# Nanobody variants against a YCII-related domain protein from Sphingomonadales

The target was a YCII-related domain-containing protein from Sphingomonadales, and the binder was a nanobody. Structures and verdicts on binding were both computed; nothing here was measured at the bench. Numbering runs sequentially along each chain, not by an antibody scheme.

Target sequence: MASFIISLTYTAPIEQVDALMKDHVAWLKANHEDGHFFGWGRKVPREGGIILATGESRDAIAALAARDPFVAGGVAEAEVIEWAPSFLDDSIVGLQ

Starting nanobody: EVQLVESGGGLVQPGGSLRLSCAASDYLSSLIYVGWYRQAPGKGREFVAAILSDGSLEYADSVKGRFTISRDNSKNTVYLQMNSLRAEDTAVYYCAAIKPSSTVKLYWGQGTQVTVSS

Computed backbone of the complex, before any changes:
Amino acid sequence: MASFIISLTYTAPIEQVDALMKDHVAWLKANHEDGHFFGWGRKVPREGGIILATGESRDAIAALAARDPFVAGGVAEAEVIEWAPSFLDDSIVGLQ
Amino acid sequence: EVQLVESGGGLVQPGGSLRLSCAASDYLSSLIYVGWYRQAPGKGREFVAAILSDGSLEYADSVKGRFTISRDNSKNTVYLQMNSLRAEDTAVYYCAAIKPSSTVKLYWGQGTQVTVSS
């Protein structure tokens, strides 16, 4: 298992993004229940989103991102960034 | 650059079957993901089924047990066998693929119409 960030960048007006938001959130929750996603939030300013993920490979995470309603619907592009965490503070759980 | 050409769509009665084909310009071994998506009138494009480079299969819940995705590497073609078709399966079906990259770019075909009507 490796650690990843999925960086989403909106490519359509926010109204079109919002139209797919319910489906996008359902996709997030399903992948959280499956143990793949363990955190997510929108970028500031609101130009996209960030997802914290784990998986077997970059290709496996890219496949999950391809099923994102935002990506499938053409309102966002995803970038998959692998990272090797050196430190994660226990207090991060309290953010938001 | 990946070019994808779908075929096999048509008009079929409820309960019928169709097989869609997606011919790829690149070897299937160079693609990490080939998937089928569909778009019904007035709706967004939604995931249907996919086959990953490792042979893993994924299906939307709405099509599990009715649709089967497969591939033939010698023909650079991915198939979607659609059985027990229903009116709600009516849509334009798109093939999409991903190449290895940090950016998840879906390369789309032009689509093939599937109409399920009595």

## The site

The nanobody sat on a target helix lined with small alanines (A62, A63, A66) and flanked by charged R58, D59 and R67. The site continued through V71 and A72 to a strand spanning E77 to V80.

In the starting model, binder I32 and Y33 (CDR1) packed on D59 and on A63/A66. In CDR2, L52 packed on A63 and E58 formed a salt bridge with R67. In CDR3, V104 packed on A62, A65, A66 and A78 and paired backbone to backbone with A78, S102 paired similarly with V80, and L106 packed on V71. The framework added Y37 on A72, with a side-chain hydrogen bond to the A66 backbone; R45, hydrogen-bonded to the A72 backbone; F47 on R67; and W108 on A72.

Each variant below was compared with the current lead, which changed only when a variant was predicted to bind better.

## L52F

This mutation enlarged L52, the CDR2 residue resting on target A63. Predicted affinity fell sharply, and the starting design stayed the current lead. F52 still packed on A63, but V104 lost its contact with A65. The bulkier ring probably fitted poorly against the closely packed helix.

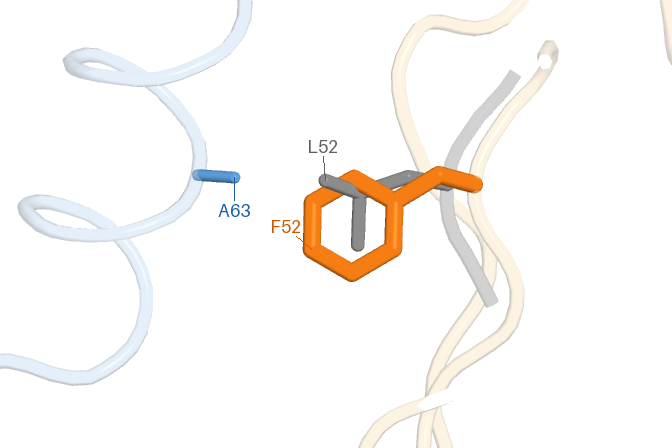
L52F beside target A63, with the old side chain in gray, the new one in orange and the target in blue. These views use one predicted model apiece and draw its polar contacts as dashes; the text goes by what most predictions agree on, which may be fewer bonds.

## I32T/I98V/V104Y

I32 packed on D59, I98 sat loosely near A62 and A66, and V104 filled the alanine surface while pairing with A78. The triple variant was predicted to bind far worse, so the lead was unchanged. T32 kept D59, V98 had no lasting contact, and Y104 reached A62 and V80 but lost the A78 pairing. Tyrosine's size may have disturbed the strand pairing, though the mutations were not separated.

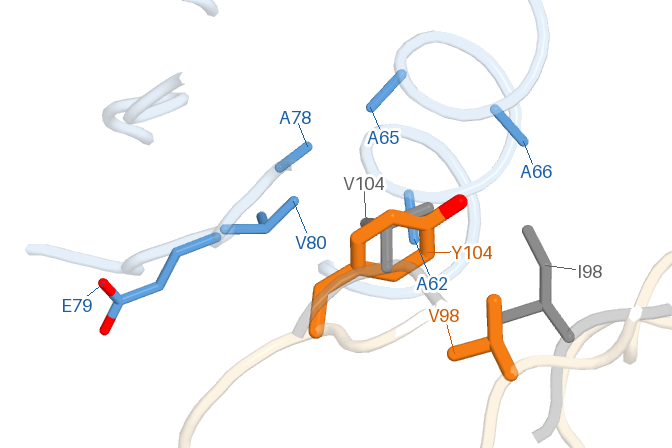
V104Y and I98V near target A62, A65, A66, A78, E79 and V80.

## Y59W

Y59, in CDR2, made only a glancing approach to R67. Changing it to tryptophan left predicted affinity about level, and the current lead was kept. W59 made no lasting target contact, which suggests that this side chain contributed little at the edge of the interface.

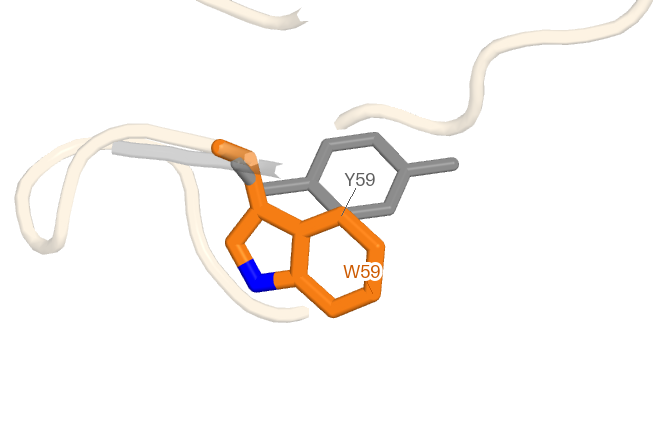
Y59W, with no target residue close enough to be drawn.

## Y59N/S102R/L106V

This variant changed peripheral Y59, S102 with its backbone pairing to V80, and L106 on V71. It was predicted to destabilize the complex, and the lead stood. R102 packed on E79 and its backbone bonded to R58, while N59 touched nothing and V106 only grazed A66 and V71. The shorter V106 probably filled the V71 area less well, but its share of the loss is unknown.

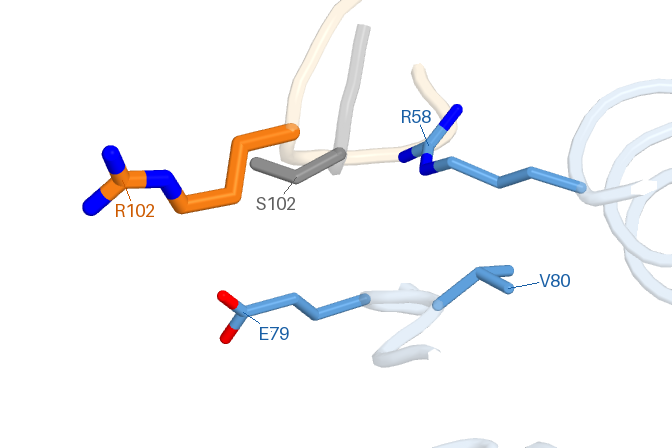
S102R near target R58, E79 and V80.

## Y33R

Y33 laid its aromatic ring against A63 and A66. Arginine here produced no clear change in predicted affinity, so the current lead remained. The binder shifted on the target: R33 packed on A72, I32 moved from D59 to A62, and L52 gained R67. These new contacts may have offset the lost ring packing.

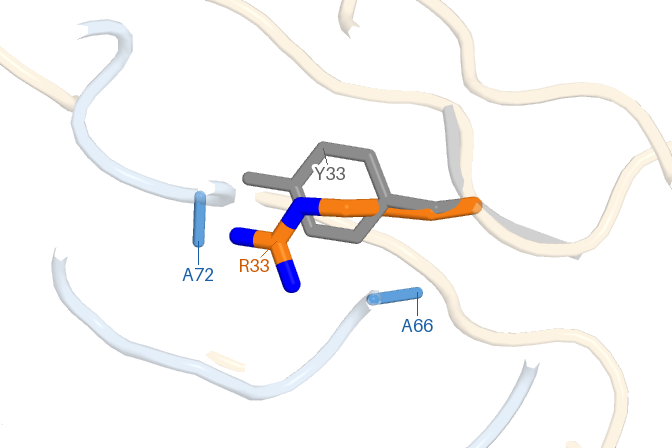
Y33R near target A66 and A72, with the old binder laid onto the new pose.

## L52G/T103L/L106F

L52 packed on A63, T103 hovered near A78 and E79, and L106 packed on V71. Together, the three mutations were predicted to weaken binding, and the lead did not change. G52 lost the A63 contact, L103 stayed loosely placed, and F106 packed on both A66 and V71. Glycine has no side chain to cover A63, a plausible part of the loss.

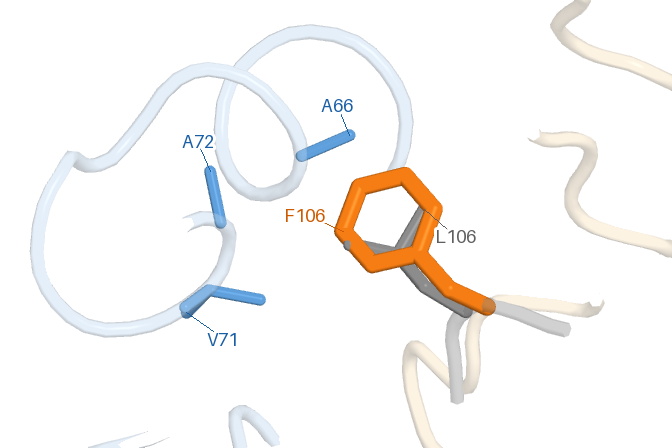
L106F near target A66, V71 and A72.

## I32Y/S102D/V104F

Here the D59-facing I32, the strand-pairing S102 and the central V104 all changed. The variant was predicted to bind worse than the current lead, which was retained. Y32 packed on D59 and A62, D102 came only loosely near R58 and E79, and F104 kept A62, A66 and A78 without the backbone pairing. An acid near E79 may have been unfavorable, although the combination hides each mutation's effect.

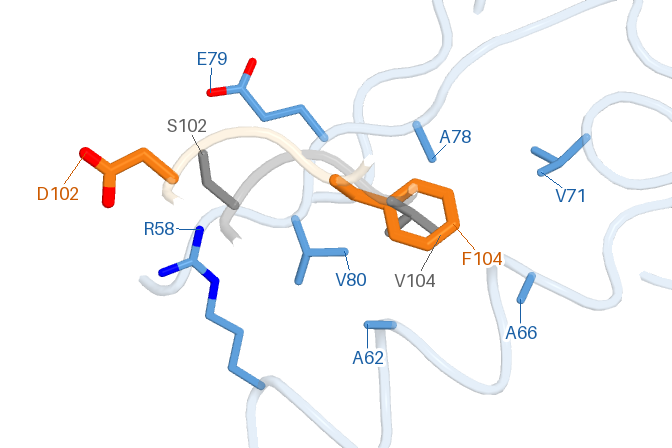
V104F and S102D near target R58, A62, A66, V71, A78, E79 and V80.

## I32F/L52F/V104Y

This variant placed aromatic rings at three positions that had packed on D59, on A63 and on the A62-to-A78 surface. Predicted affinity dropped steeply, leaving the lead in place. The model gave no trustworthy placement for the binder, so contacts cannot explain the result; crowding from the added bulk is one possibility.

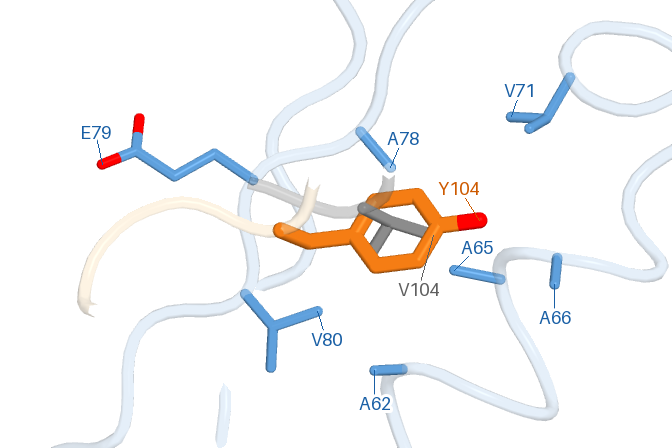
V104Y near target A62, A65, A66, V71, A78, E79 and V80.

## E58D

E58 in CDR2 formed a salt bridge with R67. Shortening it to aspartate was predicted to stabilize the complex, and this variant became the current lead. D58 kept the salt bridge and also packed on R67. The shorter acid probably suited the space beside this arginine better while preserving the charge attraction.

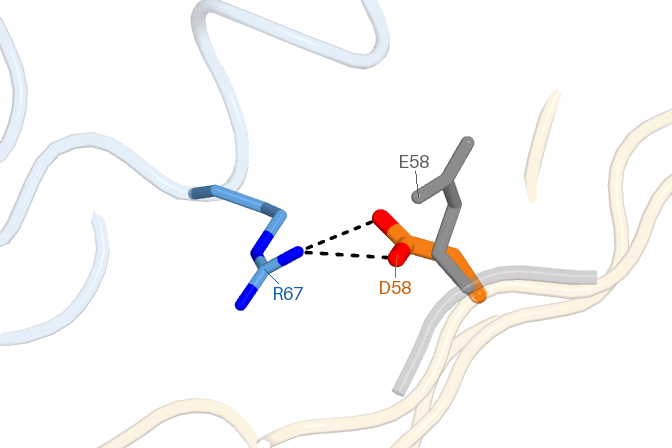
E58D beside target R67.

## Y33T/D58N/Y59F

Starting from the D58 lead, this variant altered Y33 on A63 and A66, D58 on R67, and marginal Y59. It was predicted to bind far worse, and the D58 design remained the lead. No reliable pose emerged, so new contacts could not be assigned. Losing both the large ring and the negative charge facing R67 may have contributed.

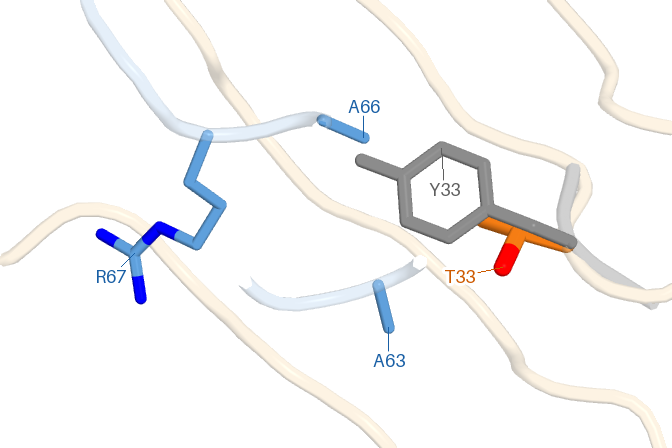
Y33T near target A63, A66 and R67, with the variant laid onto the earlier design's pose.

## L52F/D58N/Y59D

This variant changed L52 on A63, the D58 salt bridge with R67, and nearby Y59. A large fall in predicted affinity followed, and the lead was kept. The binder shifted: F52 packed on A66 and R67, N58 and D59 of the binder made no lasting contact, and Y33 left A63 and A66. Binder D54 picked up a salt bridge with R67, but this apparently did not make up for the disrupted packing.

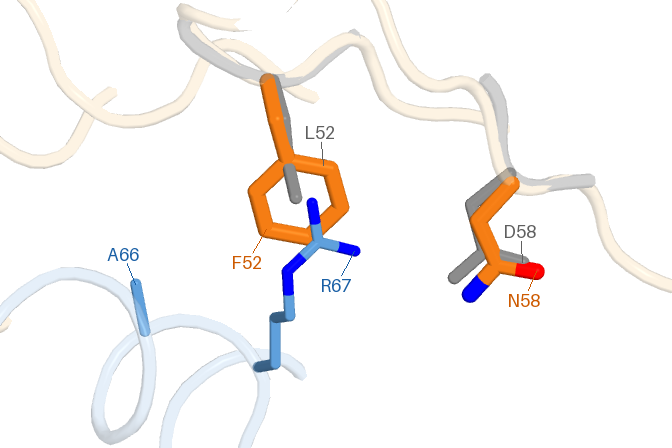
L52F and D58N near target A66 and R67, with the old binder laid onto the new pose.

## Y33V

Y33 again started against A63 and A66, this time as the only residue changed. Valine was predicted to weaken the complex, so the lead held. V33 packed on A63 but no longer on A66, in keeping with a smaller side chain covering less of the helix.

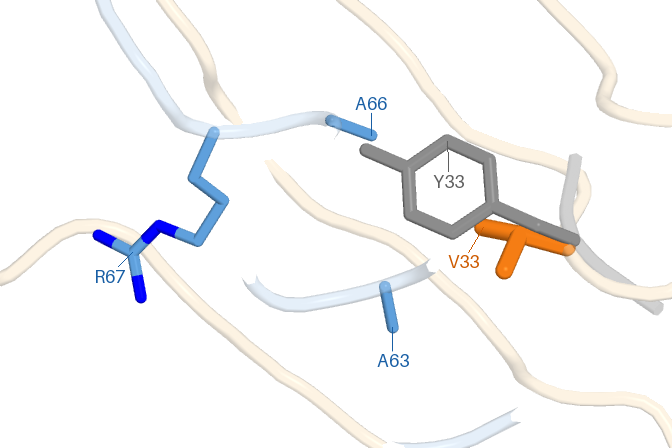
Y33V near target A63, A66 and R67.

## I32A

I32 packed on D59. Trimming it to alanine left predicted binding essentially unchanged, and the current lead stayed. A32 only brushed D59. A greasy side chain against a charged residue probably gained little, so losing most of it cost little.

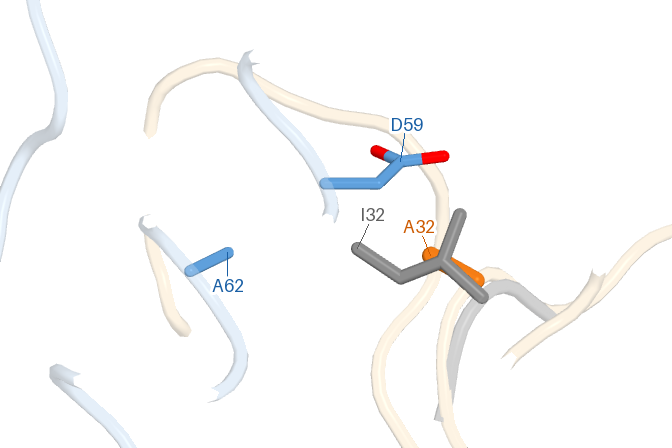
I32A near target D59 and A62.

## L52F/S53N/L106W

L52 packed on A63 and L106 on V71, while S53 had no lasting contact. The variant was predicted to destabilize the complex severely, and the lead was not replaced. Its binding pose was too uncertain to interpret. Two larger aromatic side chains may have crowded the interface, but the contacts cannot show this.

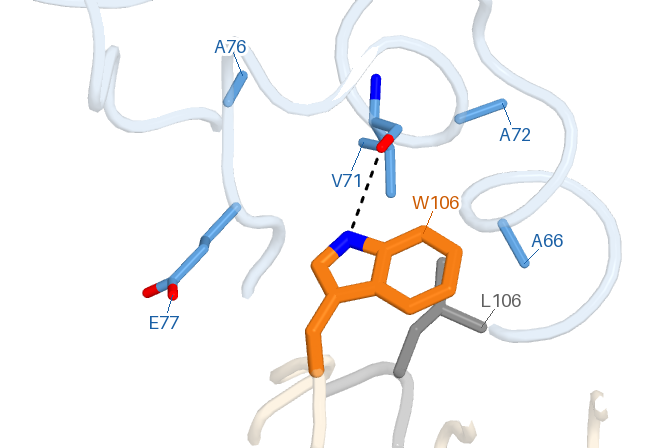
L106W near target A66, V71, A72, A76 and E77.

## I98L/T103S/V104T

I98 and T103 were loosely placed, while V104 packed on A62, A65 and A78 and paired with the A78 backbone. Predicted affinity held roughly steady, so the lead was unchanged. L98 packed on A62, and S103 lay near R58 and A78. T104 kept the pairing, and its side chain added a hydrogen bond to the A78 backbone. That polar contact may have balanced the A65 packing it gave up.

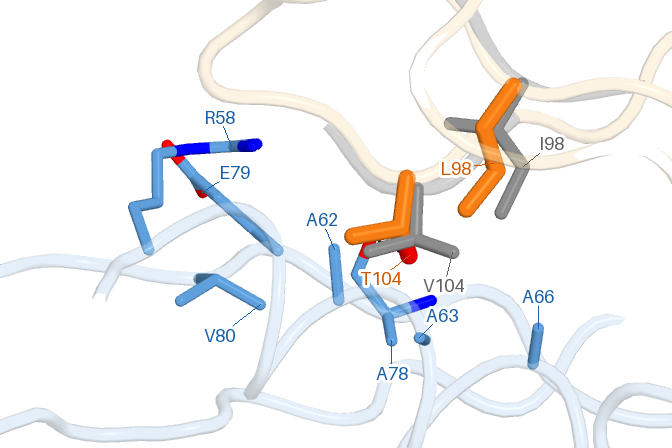
V104T and I98L near target R58, A62, A63, A66, A78, E79 and V80.

## I32S/S102Y/V104T

This variant changed I32 on D59, S102 with its V80 backbone pairing, and V104 on the alanine surface and A78. Predicted affinity rose, and the triple variant became the current lead, with D58 retained. S32 only skimmed D59, Y102 lay loosely near R58 and E79, and T104 packed on A62. The listed contacts were sparser than before, so they do not explain the gain, nor can it be credited to any one mutation.

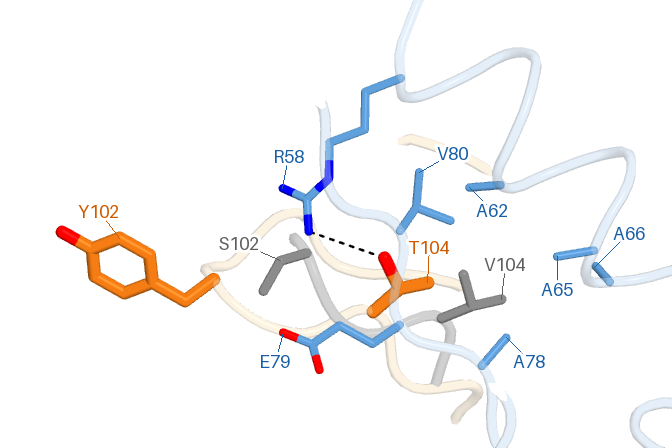
V104T and S102Y near target R58, A62, A65, A66, A78, E79 and V80.

## T104I

T104 packed on A62 in the new lead. Replacing it with isoleucine was predicted to worsen binding, and T104 was kept. I104 packed on A62, A78 and V80 and regained the backbone pairing with A78, so contacts alone would have suggested the opposite. One possible reason is that isoleucine lacks the hydroxyl that threonine can use for hydrogen bonding beside the strand.

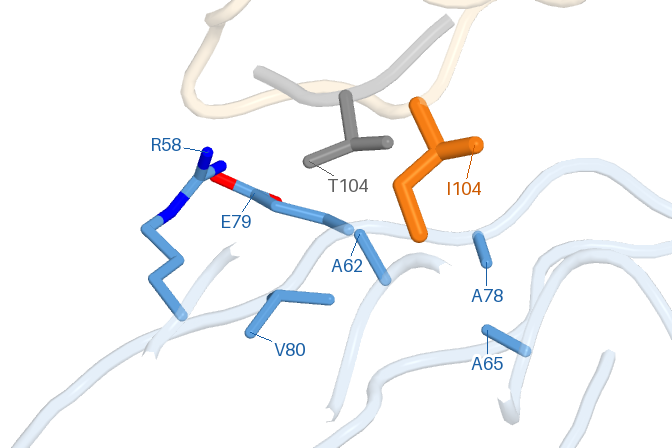
T104I near target R58, A62, A65, A78, E79 and V80.

## P100K

P100, in CDR3, made no lasting target contact. Lysine was predicted to improve binding, and this variant became the current lead. K100 also touched nothing lasting, and L106 lost its packing on V71. The contacts therefore leave the gain unexplained; an indirect effect on the loop is possible.

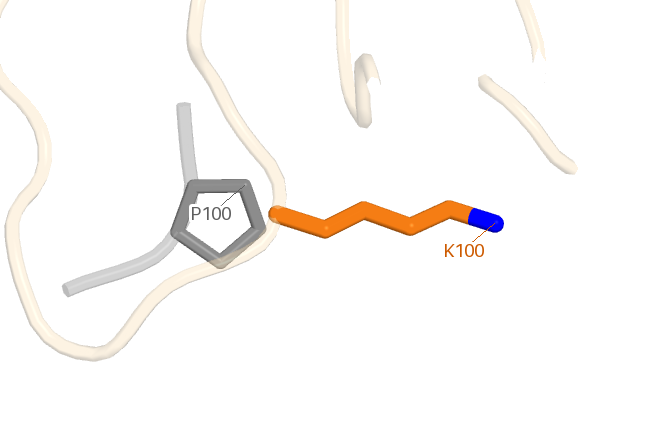
P100K, with no target residue close enough to be drawn.

## L31F/L57I/T103A

L31 and L57 had no lasting target contacts, and T103 lay loosely near R58. The combined variant was predicted to bind worse, so the P100K design remained the lead. F31 and I57 still touched nothing, and A103 stayed loosely near R58. With contacts almost unchanged, the cause is unclear.

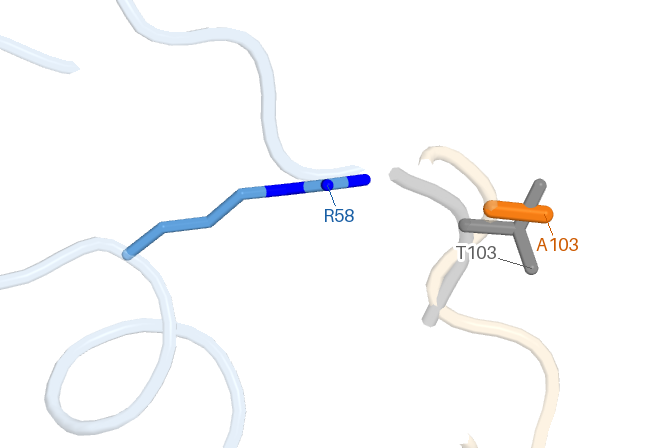
T103A near target R58.

## The final design

The best design overall carried I32S, E58D, P100K, S102Y and V104T, and its predicted affinity was far above that of the starting nanobody.

Final nanobody: EVQLVESGGGLVQPGGSLRLSCAASDYLSSLSYVGWYRQAPGKGREFVAAILSDGSLDYADSVKGRFTISRDNSKNTVYLQMNSLRAEDTAVYYCAAIKKSYTTKLYWGQGTQVTVSS

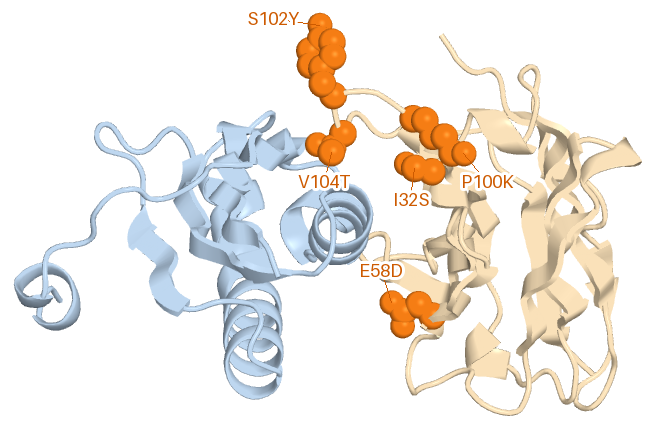
The whole final complex, with the target in pale blue, the binder in pale orange and the changed side chains as orange spheres.

## What this target wants from a binder

The predictions favored a snug, mostly uncharged surface over the alanine helix, with an acid at its R67 edge. At position 52, leucine on A63 was the safest choice: phenylalanine was strongly unfavorable alone and in every combination, and glycine appeared only in a weaker combination. At 33, tyrosine suited A63 and A66 better than valine; arginine was tolerated only with a shifted pose.

Position 58 called for a negative charge facing R67, with aspartate preferred to glutamate. Asparagine appeared only in much weaker combinations, so its own cost is unproven. Position 32 needed no large greasy side chain: alanine was neutral, and serine was part of a favorable combination.

In CDR3, threonine at 104 was favored over isoleucine beside A62 and the A78 strand, while tyrosine and phenylalanine appeared only in losing combinations. Tyrosine at 102 and lysine at 100 belonged to the best design, but only the lysine was shown to help on its own, for reasons the contacts do not reveal. Leucine at 106 was best left alone, since every combination replacing it was predicted to bind worse. The framework contacts from Y37, R45 and F47 persisted in the final model and were never mutated, so keeping them is the cautious choice. Above all, the predictions advised against adding aromatic bulk at 52 and against judging a mutation by its contacts alone.